# A nanobody against a Bacillota plasmid stabilization protein

An arginine at the start of a helix, next to a patch of hydrophobic strand residues, marked the binding site on this plasmid stabilization protein from Bacillota. All structures and effects reported here came from computational prediction, not measurement.

Target sequence: MMFTLRFSRQAHKFLEKQPLDVRHRIRMALLELAKNPLANRQVKRLAGTDELLRLRIGDFRVVFSIEQEELLILIIAIGNRGDIYRRL

Starting nanobody: QLQLVETGGGLVKPGGSLRLSCVVSGFNVNIYAMAWVRQAPGKELEWVSSINEDFGDIYYEDSVKGRFTISTDNAKNTLYLQMSSLKPEDTAVYYCARLRLSGRTILYWGQGTQVTVSS

This is the structural model for those sequences.
């Protein structure tokens, strides 16, 4: 069973700015996440939140939440590890 | 420390307008689901409007559609409710709220601002 990805405006804009190889790498990781988000080894819960998870992709981070009943993953933000959490 | 502070309420005649503001600190108003809810004397809490700006989601309760407009200002980290064509039935305490990202559960809300619509 595969989750549907829904992208925030920030996440969409971040991806559009990336070189093709980076965009492809992030996309492939998100497809893997969508297949089984709860078993993904690169996922951790963000400290200080009940709702937010992060996926690690090298130096990139994806902040997301899961709506289990609708099989939906909300991609809230994508960015570099040193910067992404300040937007939250 | 999370804070939501509502202002802009007051006494207004039927047909009038008010703009409510909610200054938010401790989180970014645009990435979460935000809402206005209200409670009239002796009545249950009622949904008015909600927004998740970064996903482009906006909802209005049927009784306020066309009269109220919800919006955010990211630079000021502020949620707004522009109210026009006000009716006595709009009289209530209005609360700014942050919702859970999935579902419609209120996680945090402010102290409220009174709106009174009367002749």
């Amino acid at each position: 069973m595969m989750f549907t990805l829904r992208f925030s405006r920030q996440a969409h804009k971040f991806l559009e700015k990336q070189p093709l190889d980076v965009r492809h790498r992030i996309r492939m990781a998100l497809l893997e996440l969508a297949k089984n988000p709860l078993a993904n080894r690169q996922v951790k819960r963000l400290a200080g939140t009940d709702e937010l998870l992060r996926l690690r992709i090298g130096d990139f981070r994806v902040v997301f939440s899961i709506e289990q009943e609708e099989l939906l993953i909300l991609i809230i933000a994508i960015g570099n590890r040193g910067d992404i959490y300040r937007r939250l | 420390q999370l804070q939501l502070v509502e202002t802009g309420g007051g006494l207004v005649k039927p047909g009038g307008s008010l703009r409510l503001s909610c200054v938010v600190s401790g989180f970014n108003v645009n990435i979460y689901a935000m809402a206005w809810v209200r409670q009239a004397p002796g009545k249950e809490l009622e949904w008015v409007s909600s927004i998740n700006e970064d996903f482009g989601d906006i909802y209005y309760e049927d009784s306020v559609k066309g009269r109220f407009t919800i919006s955010t200002d990211n630079a000021k980290n502020t949620l707004y409710l522009q109210m026009s064509s006000l009716k006595p039935e709009d009289t209530a305490v209005y609360y700014c709220a942050r919702l859970r990202l999935s579902g419609r559960t209120i996680l945090y809300w402010g102290q409220g601002t009174q709106v009174t619509v009367s002749s």

Residues were numbered sequentially along each chain, without an antibody scheme. Initially, the binder's CDR2 loop met that arginine, Arg9, and the strands beside it. CDR1 reached the target's C-terminal Leu88, and CDR3 lay against its Glu51 and Glu67. Each step modified the best design so far, called the reference.

## The binder loops and the target's strand face

With glutamate in place of Asp54 in CDR2 and tryptophan in place of Ser102 in CDR3, the binder's predicted affinity rose. Glu54 kept the backbone pairing with target Arg9 and added hydrogen bonds to the backbone of Arg9 and Gln10. Where serine had touched only target Glu67, the indole also covered Glu70, Leu72 and Leu74. Longer reach, greater hydrophobic burial or both may have helped, and the pair entered the reference.

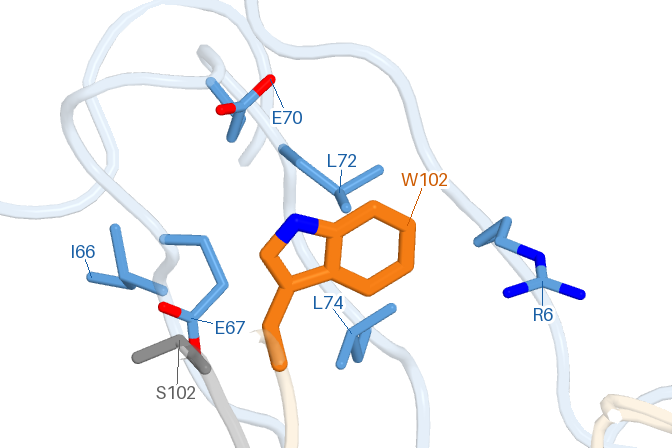
Tryptophan (orange) in place of Ser102 (gray), with target residues including Glu67, Glu70, Leu72 and Leu74 in blue. These views use one predicted model apiece and draw its polar contacts as dashes; the discussion ignores those that don't recur across predictions.

The call for glutamine in place of Asn28 in CDR1 and tryptophan in place of Phe55 in CDR2 was that predicted binding was far down. Asn28 had hydrogen-bonded to the backbone of target Arg87 and Leu88, while Phe55 nestled among target Arg6, Phe7, Ser8, Leu74 and Ile76. The variant could not be placed reliably, so crowding by the larger ring remained a guess.

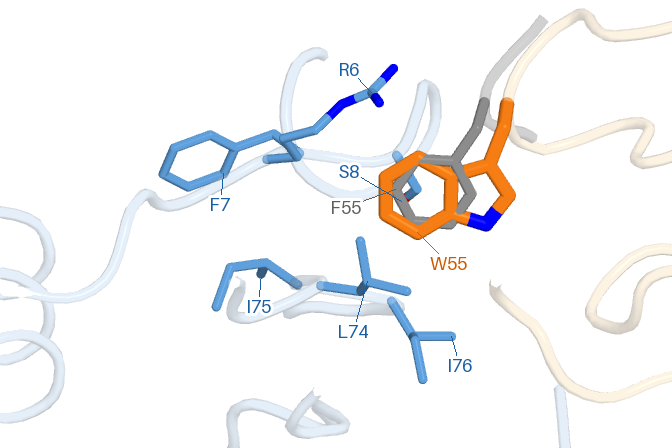
Tryptophan in place of Phe55, with target Arg6, Phe7, Ser8, Leu74 and Ile76.

Putting serine in place of Ile31 in CDR1 and glycine in place of Phe55 greatly loosened the reference's modelled grip. Ile31 had rested against target Ile76 and Leu88, so both replacements removed nonpolar cover from around Ile76. That was a plausible cause, although no dependable binding geometry emerged to check it.

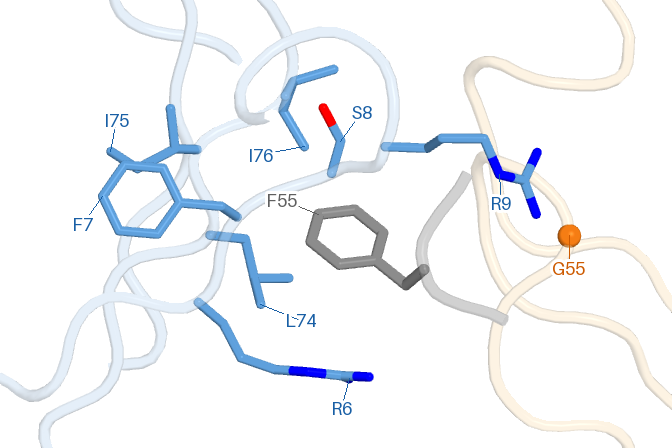
Glycine in place of Phe55, overlaid on the earlier design's pose, with target Arg6, Phe7, Leu74 and Ile76.

Lysine in place of Arg100 in CDR3 gave a binder predicted to be on par with the reference. Arginine's salt bridge to target Glu67 gave way to a glancing contact with target Glu51, suggesting that the bridge had been worth little. Arg100 stayed.

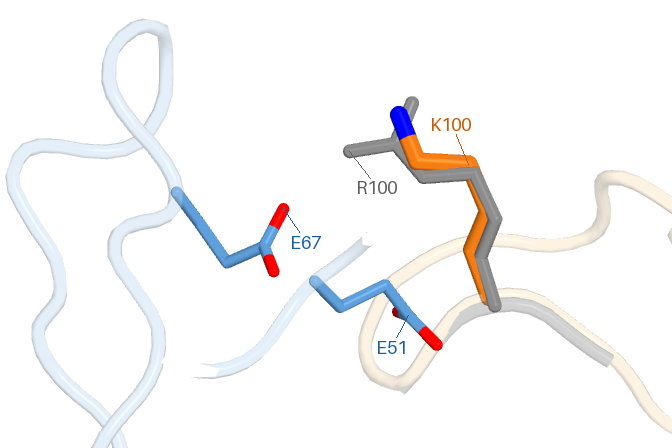
Lysine in place of Arg100, with target Glu51 and Glu67.

With tryptophan in place of Ile31 and alanine in place of Phe55, the binder's computed affinity fell steeply. Both original side chains had touched target Ile76, and the variant's position on the target was uncertain. Extra bulk in CDR1 evidently did not make up for the ring removed from CDR2, and may have done harm itself.

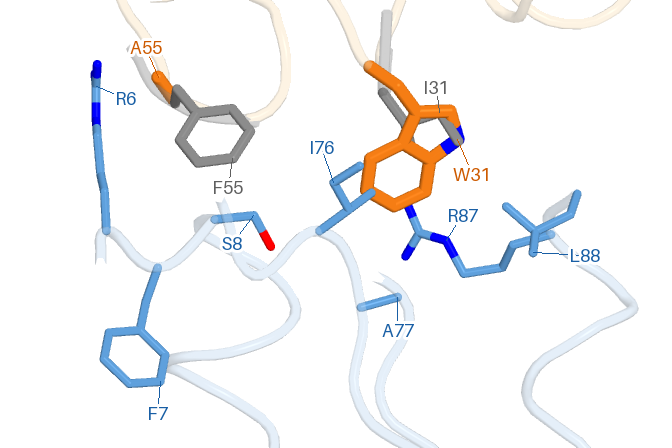
Tryptophan in place of Ile31 and alanine in place of Phe55, with target Arg6, Ile76 and Leu88.

For glutamine in place of the binder's Phe55 alone, predicted binding was sharply down. Glutamine still touched target Ser8 and Leu74 but lost Phe7, Ile76 and Arg6, including the backbone hydrogen bond to Arg6. Binder Asn28 also lost its backbone pairing with target Leu88, and new hydrogen bonds from Trp102 to target Ser65 and Ile66 did not compensate. A flexible, polar amide seemed a poor substitute for a flat ring on this partly hydrophobic surface.

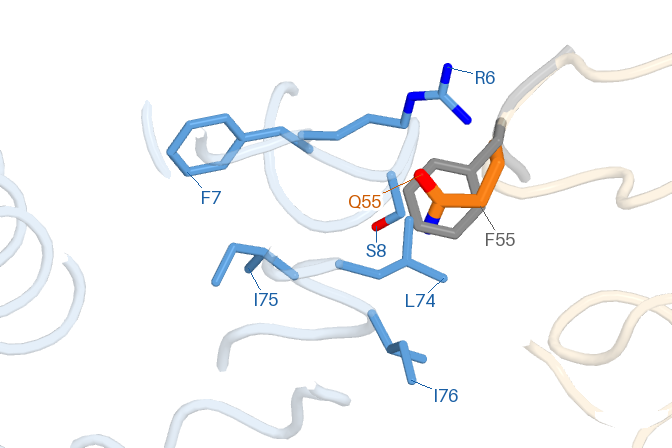
Glutamine in place of Phe55, with target Arg6, Phe7, Ser8, Leu74 and Ile76.

## Around the target's Arg9 and its acidic loop

Introducing aspartate in place of Glu54 and threonine in place of Ile58, both in CDR2, loosened the reference's predicted grip. The shorter acid kept its backbone pairing with target Arg9 but lost the additional bonds to Arg9 and Gln10, and binder Asn28 lost its bond to target Leu88. Position 58 had no lasting contact either way. This pointed toward a benefit from glutamate's length, without isolating it.

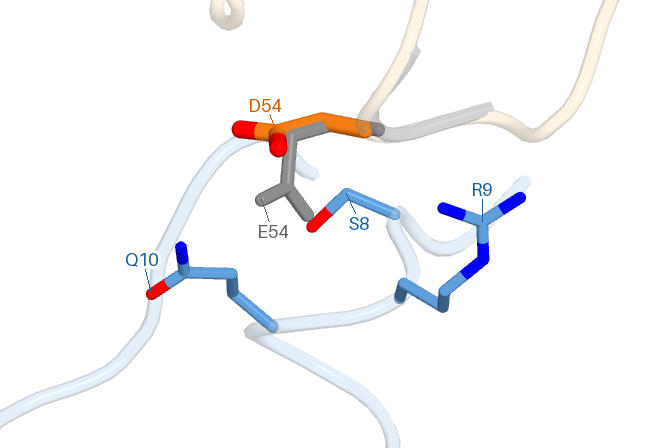
Aspartate in place of Glu54, with target Ser8, Arg9 and Gln10.

Glycine in place of Asp57 in CDR2 and phenylalanine in place of Leu101 in CDR3 gave a binder expected to roughly match the reference. The Asp57 salt bridge to target Arg6 disappeared, while position 101 traded target Glu51 for Leu52 and kept Ile76. Contacts shifted elsewhere too: binder Glu54 gained target Ser8, for example, while Ile31 left Ile76 and Leu88. Gains and losses may have cancelled, and neither replacement was kept.

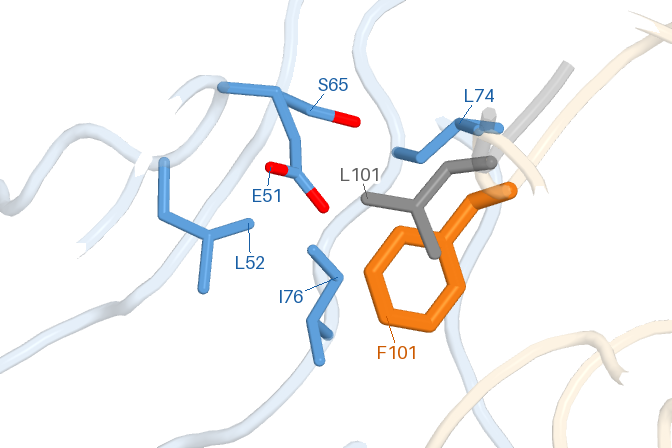
Phenylalanine in place of Leu101, with target Glu51, Leu52 and Ile76.

With leucine in place of Ala33 in CDR1, predicted affinity rose, and the variant became the reference. Neither side chain touched the target consistently, so direct contact did not explain the gain. Elsewhere, binder Tyr32 met target Leu52, Arg100 formed a salt bridge with target Asp50, and Trp102 exchanged target Glu70 for a hydrogen bond to Ser65. Leucine may have adjusted the loops by filling space within the nanobody.

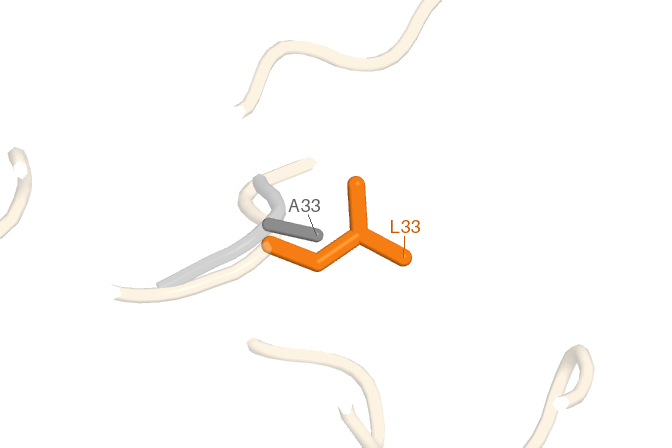
Leucine in place of Ala33, with no target residue near enough to be drawn.

The call for aspartate in place of Glu53 in CDR2 and phenylalanine in place of Leu101 was that computed binding was up. Asp53 preserved the salt bridge and backbone hydrogen bond to target Arg9, and neighbouring Glu54 now lay against that arginine and formed its own bridge. Phe101 kept leucine's contacts with target Glu51 while extending to Ser65, Leu74 and Ile76. Better charge pairing and broader ring packing were both plausible causes, and both replacements were carried forward.

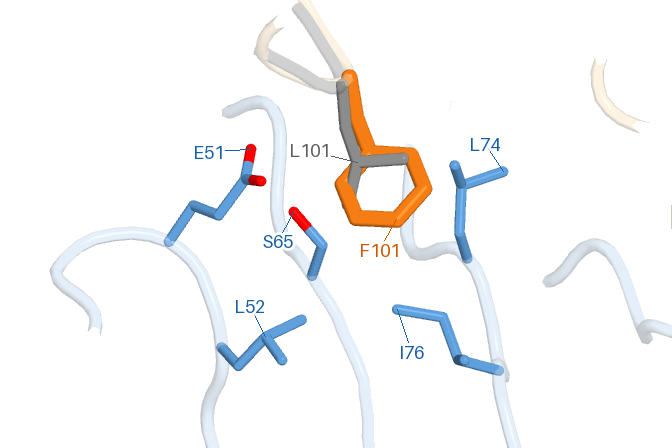
Phenylalanine in place of Leu101, with target Glu51, Ser65, Leu74 and Ile76.

## The target's C-terminus and charged rim

Setting valine in place of Tyr32 in CDR1 greatly weakened the reference's modelled hold. Tyrosine had hydrogen-bonded to the backbone of target Leu88, whereas valine, short and lacking a hydroxyl, made no persistent contact. The backbone bonds from binder Asn28 to target Leu88 and from Phe55 to target Arg6 also vanished, suggesting that tyrosine helped seat more than its own loop.

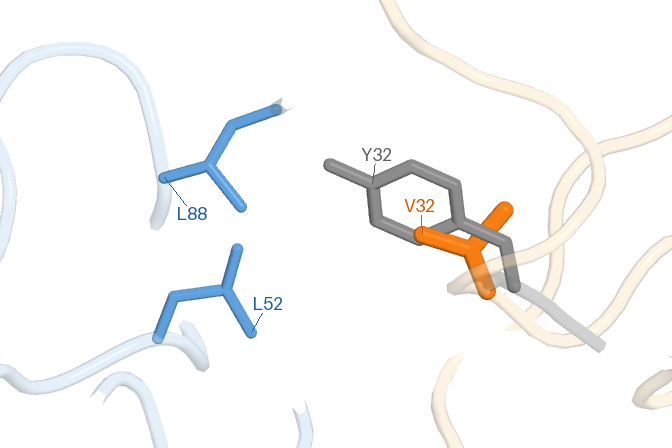
Valine in place of Tyr32, with target Leu52 and Leu88.

Glycine in place of Arg100 left the binder about level with the reference in predicted affinity. The salt bridge to target Asp50 was lost, leaving a faint touch on Glu51, while binder Arg104 paired with target Glu67. As with lysine earlier, the arginine at 100 appeared dispensable. The reference was retained.

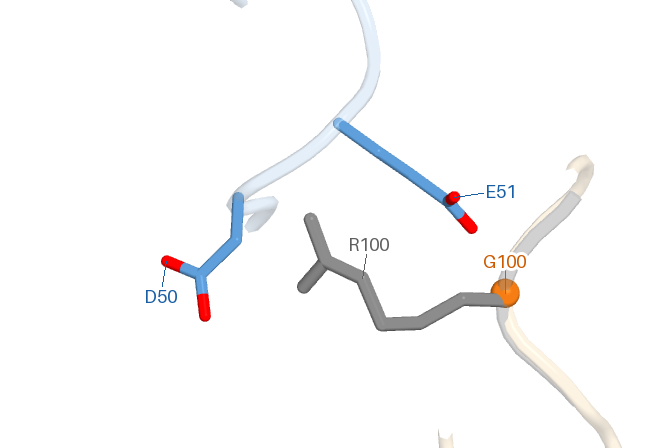
Glycine in place of Arg100, with target Asp50 and Glu51.

## The target's Leu74 and Ile76 patch and its borders

With alanine in place of Phe55, the binder's predicted affinity fell. The backbone hydrogen bond to target Arg6 survived, but the packing against Arg6, Phe7, Ser8, Leu74 and Ile76 was gone. This single replacement suggested that the ring mattered even when the main chain stayed anchored.

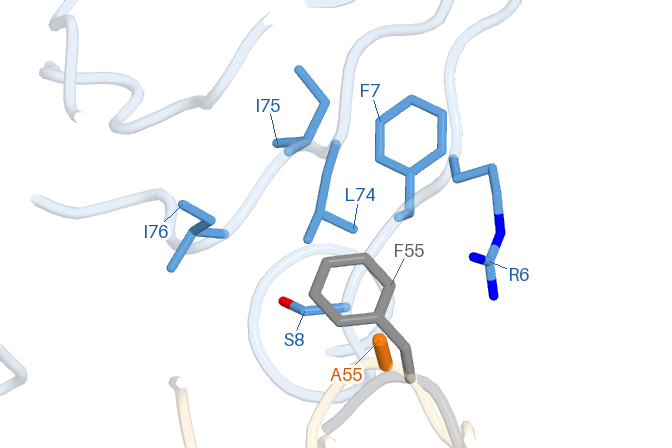
Alanine in place of Phe55, with target Arg6, Phe7, Ser8, Leu74 and Ile76.

For leucine in place of the binder's Asp53, modelled binding was down. Leucine has a similar branched shape but no charge, and it kept neither the salt bridge nor the hydrogen bond to target Arg9. Binder Glu54 also lost its bridge and packing there, and Ile31 slipped off target Ile76. An acid at 53 seemed to help organize CDR2 around the arginine.

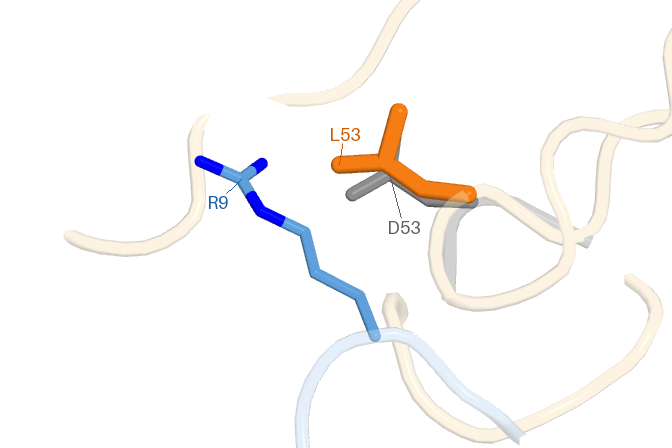
Leucine in place of Asp53, with target Arg9.

Putting valine in place of both Phe55 and Phe101 severely loosened the reference's predicted grip. Val55 reached only target Leu74, while Val101 held target Glu51 and Ser65 but lost Leu74 and Ile76. Hydrophobic character apparently was not enough without reach, though the loss could not be divided between the two positions.

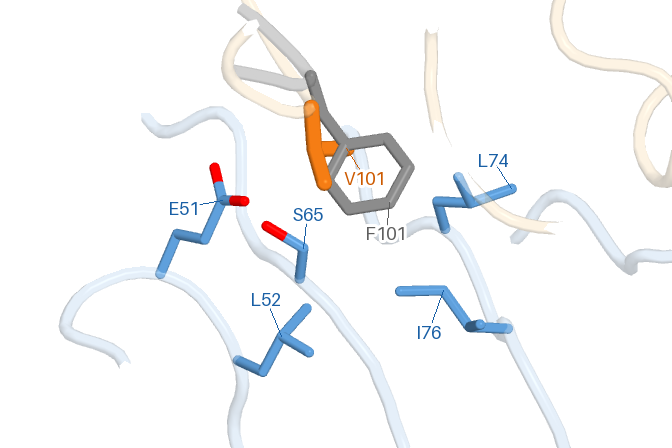
Valine in place of Phe101, with target Glu51, Ser65, Leu74 and Ile76.

Glutamate in place of Leu33 and leucine in place of Phe101 gave a binder predicted to be poorer than the reference. Leu101 kept target Glu51 but fell short of Ser65, Leu74 and Ile76. Position 33 still made no regular contact, yet adjacent Tyr32 lost its bond to target Leu88. Either the missing ring or a charge disturbing CDR1 could have been responsible.

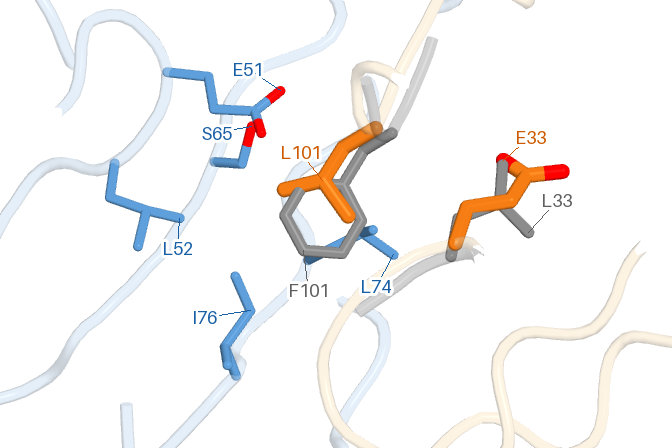
Leucine in place of Phe101 and glutamate in place of Leu33, with target Glu51, Ser65, Leu74 and Ile76.

With tyrosine in place of Trp102, the binder's computed affinity held steady. Tyrosine still covered target Glu67, Leu72 and Leu74, added Glu70, and hydrogen-bonded to Arg6 instead of Ser65 and Ile66. Binder Phe101 lost its backbone bond to target Glu51. Aromatic cover seemed to matter more than the particular hydrogen bonds, and Trp102 stayed.

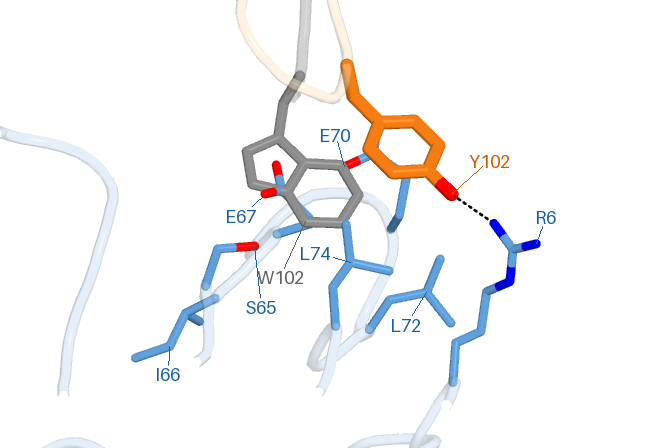
Tyrosine in place of Trp102, with target Arg6, Ser65, Glu67, Leu72 and Leu74.

## The whole interface

The best design carried Leu33, Asp53, Glu54, Phe101 and Trp102. It was predicted to bind far better than the starting nanobody, with a confidently modelled interface.

Final sequence: QLQLVETGGGLVKPGGSLRLSCVVSGFNVNIYLMAWVRQAPGKELEWVSSINDEFGDIYYEDSVKGRFTISTDNAKNTLYLQMSSLKPEDTAVYYCARLRFWGRTILYWGQGTQVTVSS

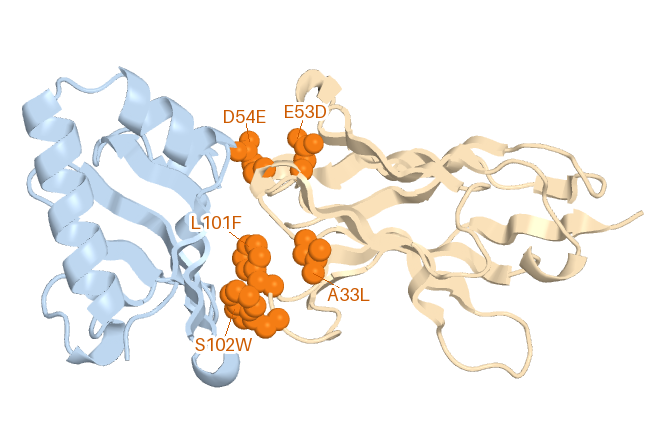
The final complex, with the target pale blue, the binder pale orange and side chains that differ from the start as orange spheres.

The predictions favored aromatic cover over the target's Leu72, Leu74 and Ile76: phenylalanine at binder position 55, probably phenylalanine at 101, and tryptophan or tyrosine at 102. At target Arg9 they favored acids at binder positions 53 and 54, with aspartate and glutamate respectively in the best combination. In CDR1 they favored Tyr32, reaching the backbone of target Leu88, and leucine at 33, which seemed to act indirectly. Binder position 100 tolerated both lysine and glycine despite its salt bridges.

The changes to avoid, by these predictions, were a small or polar side chain at 55, a short one such as valine at 32, and a nonpolar one at 53. Binder Asn28 and Ile31 were only ever replaced alongside Phe55, so their own requirements remained unresolved.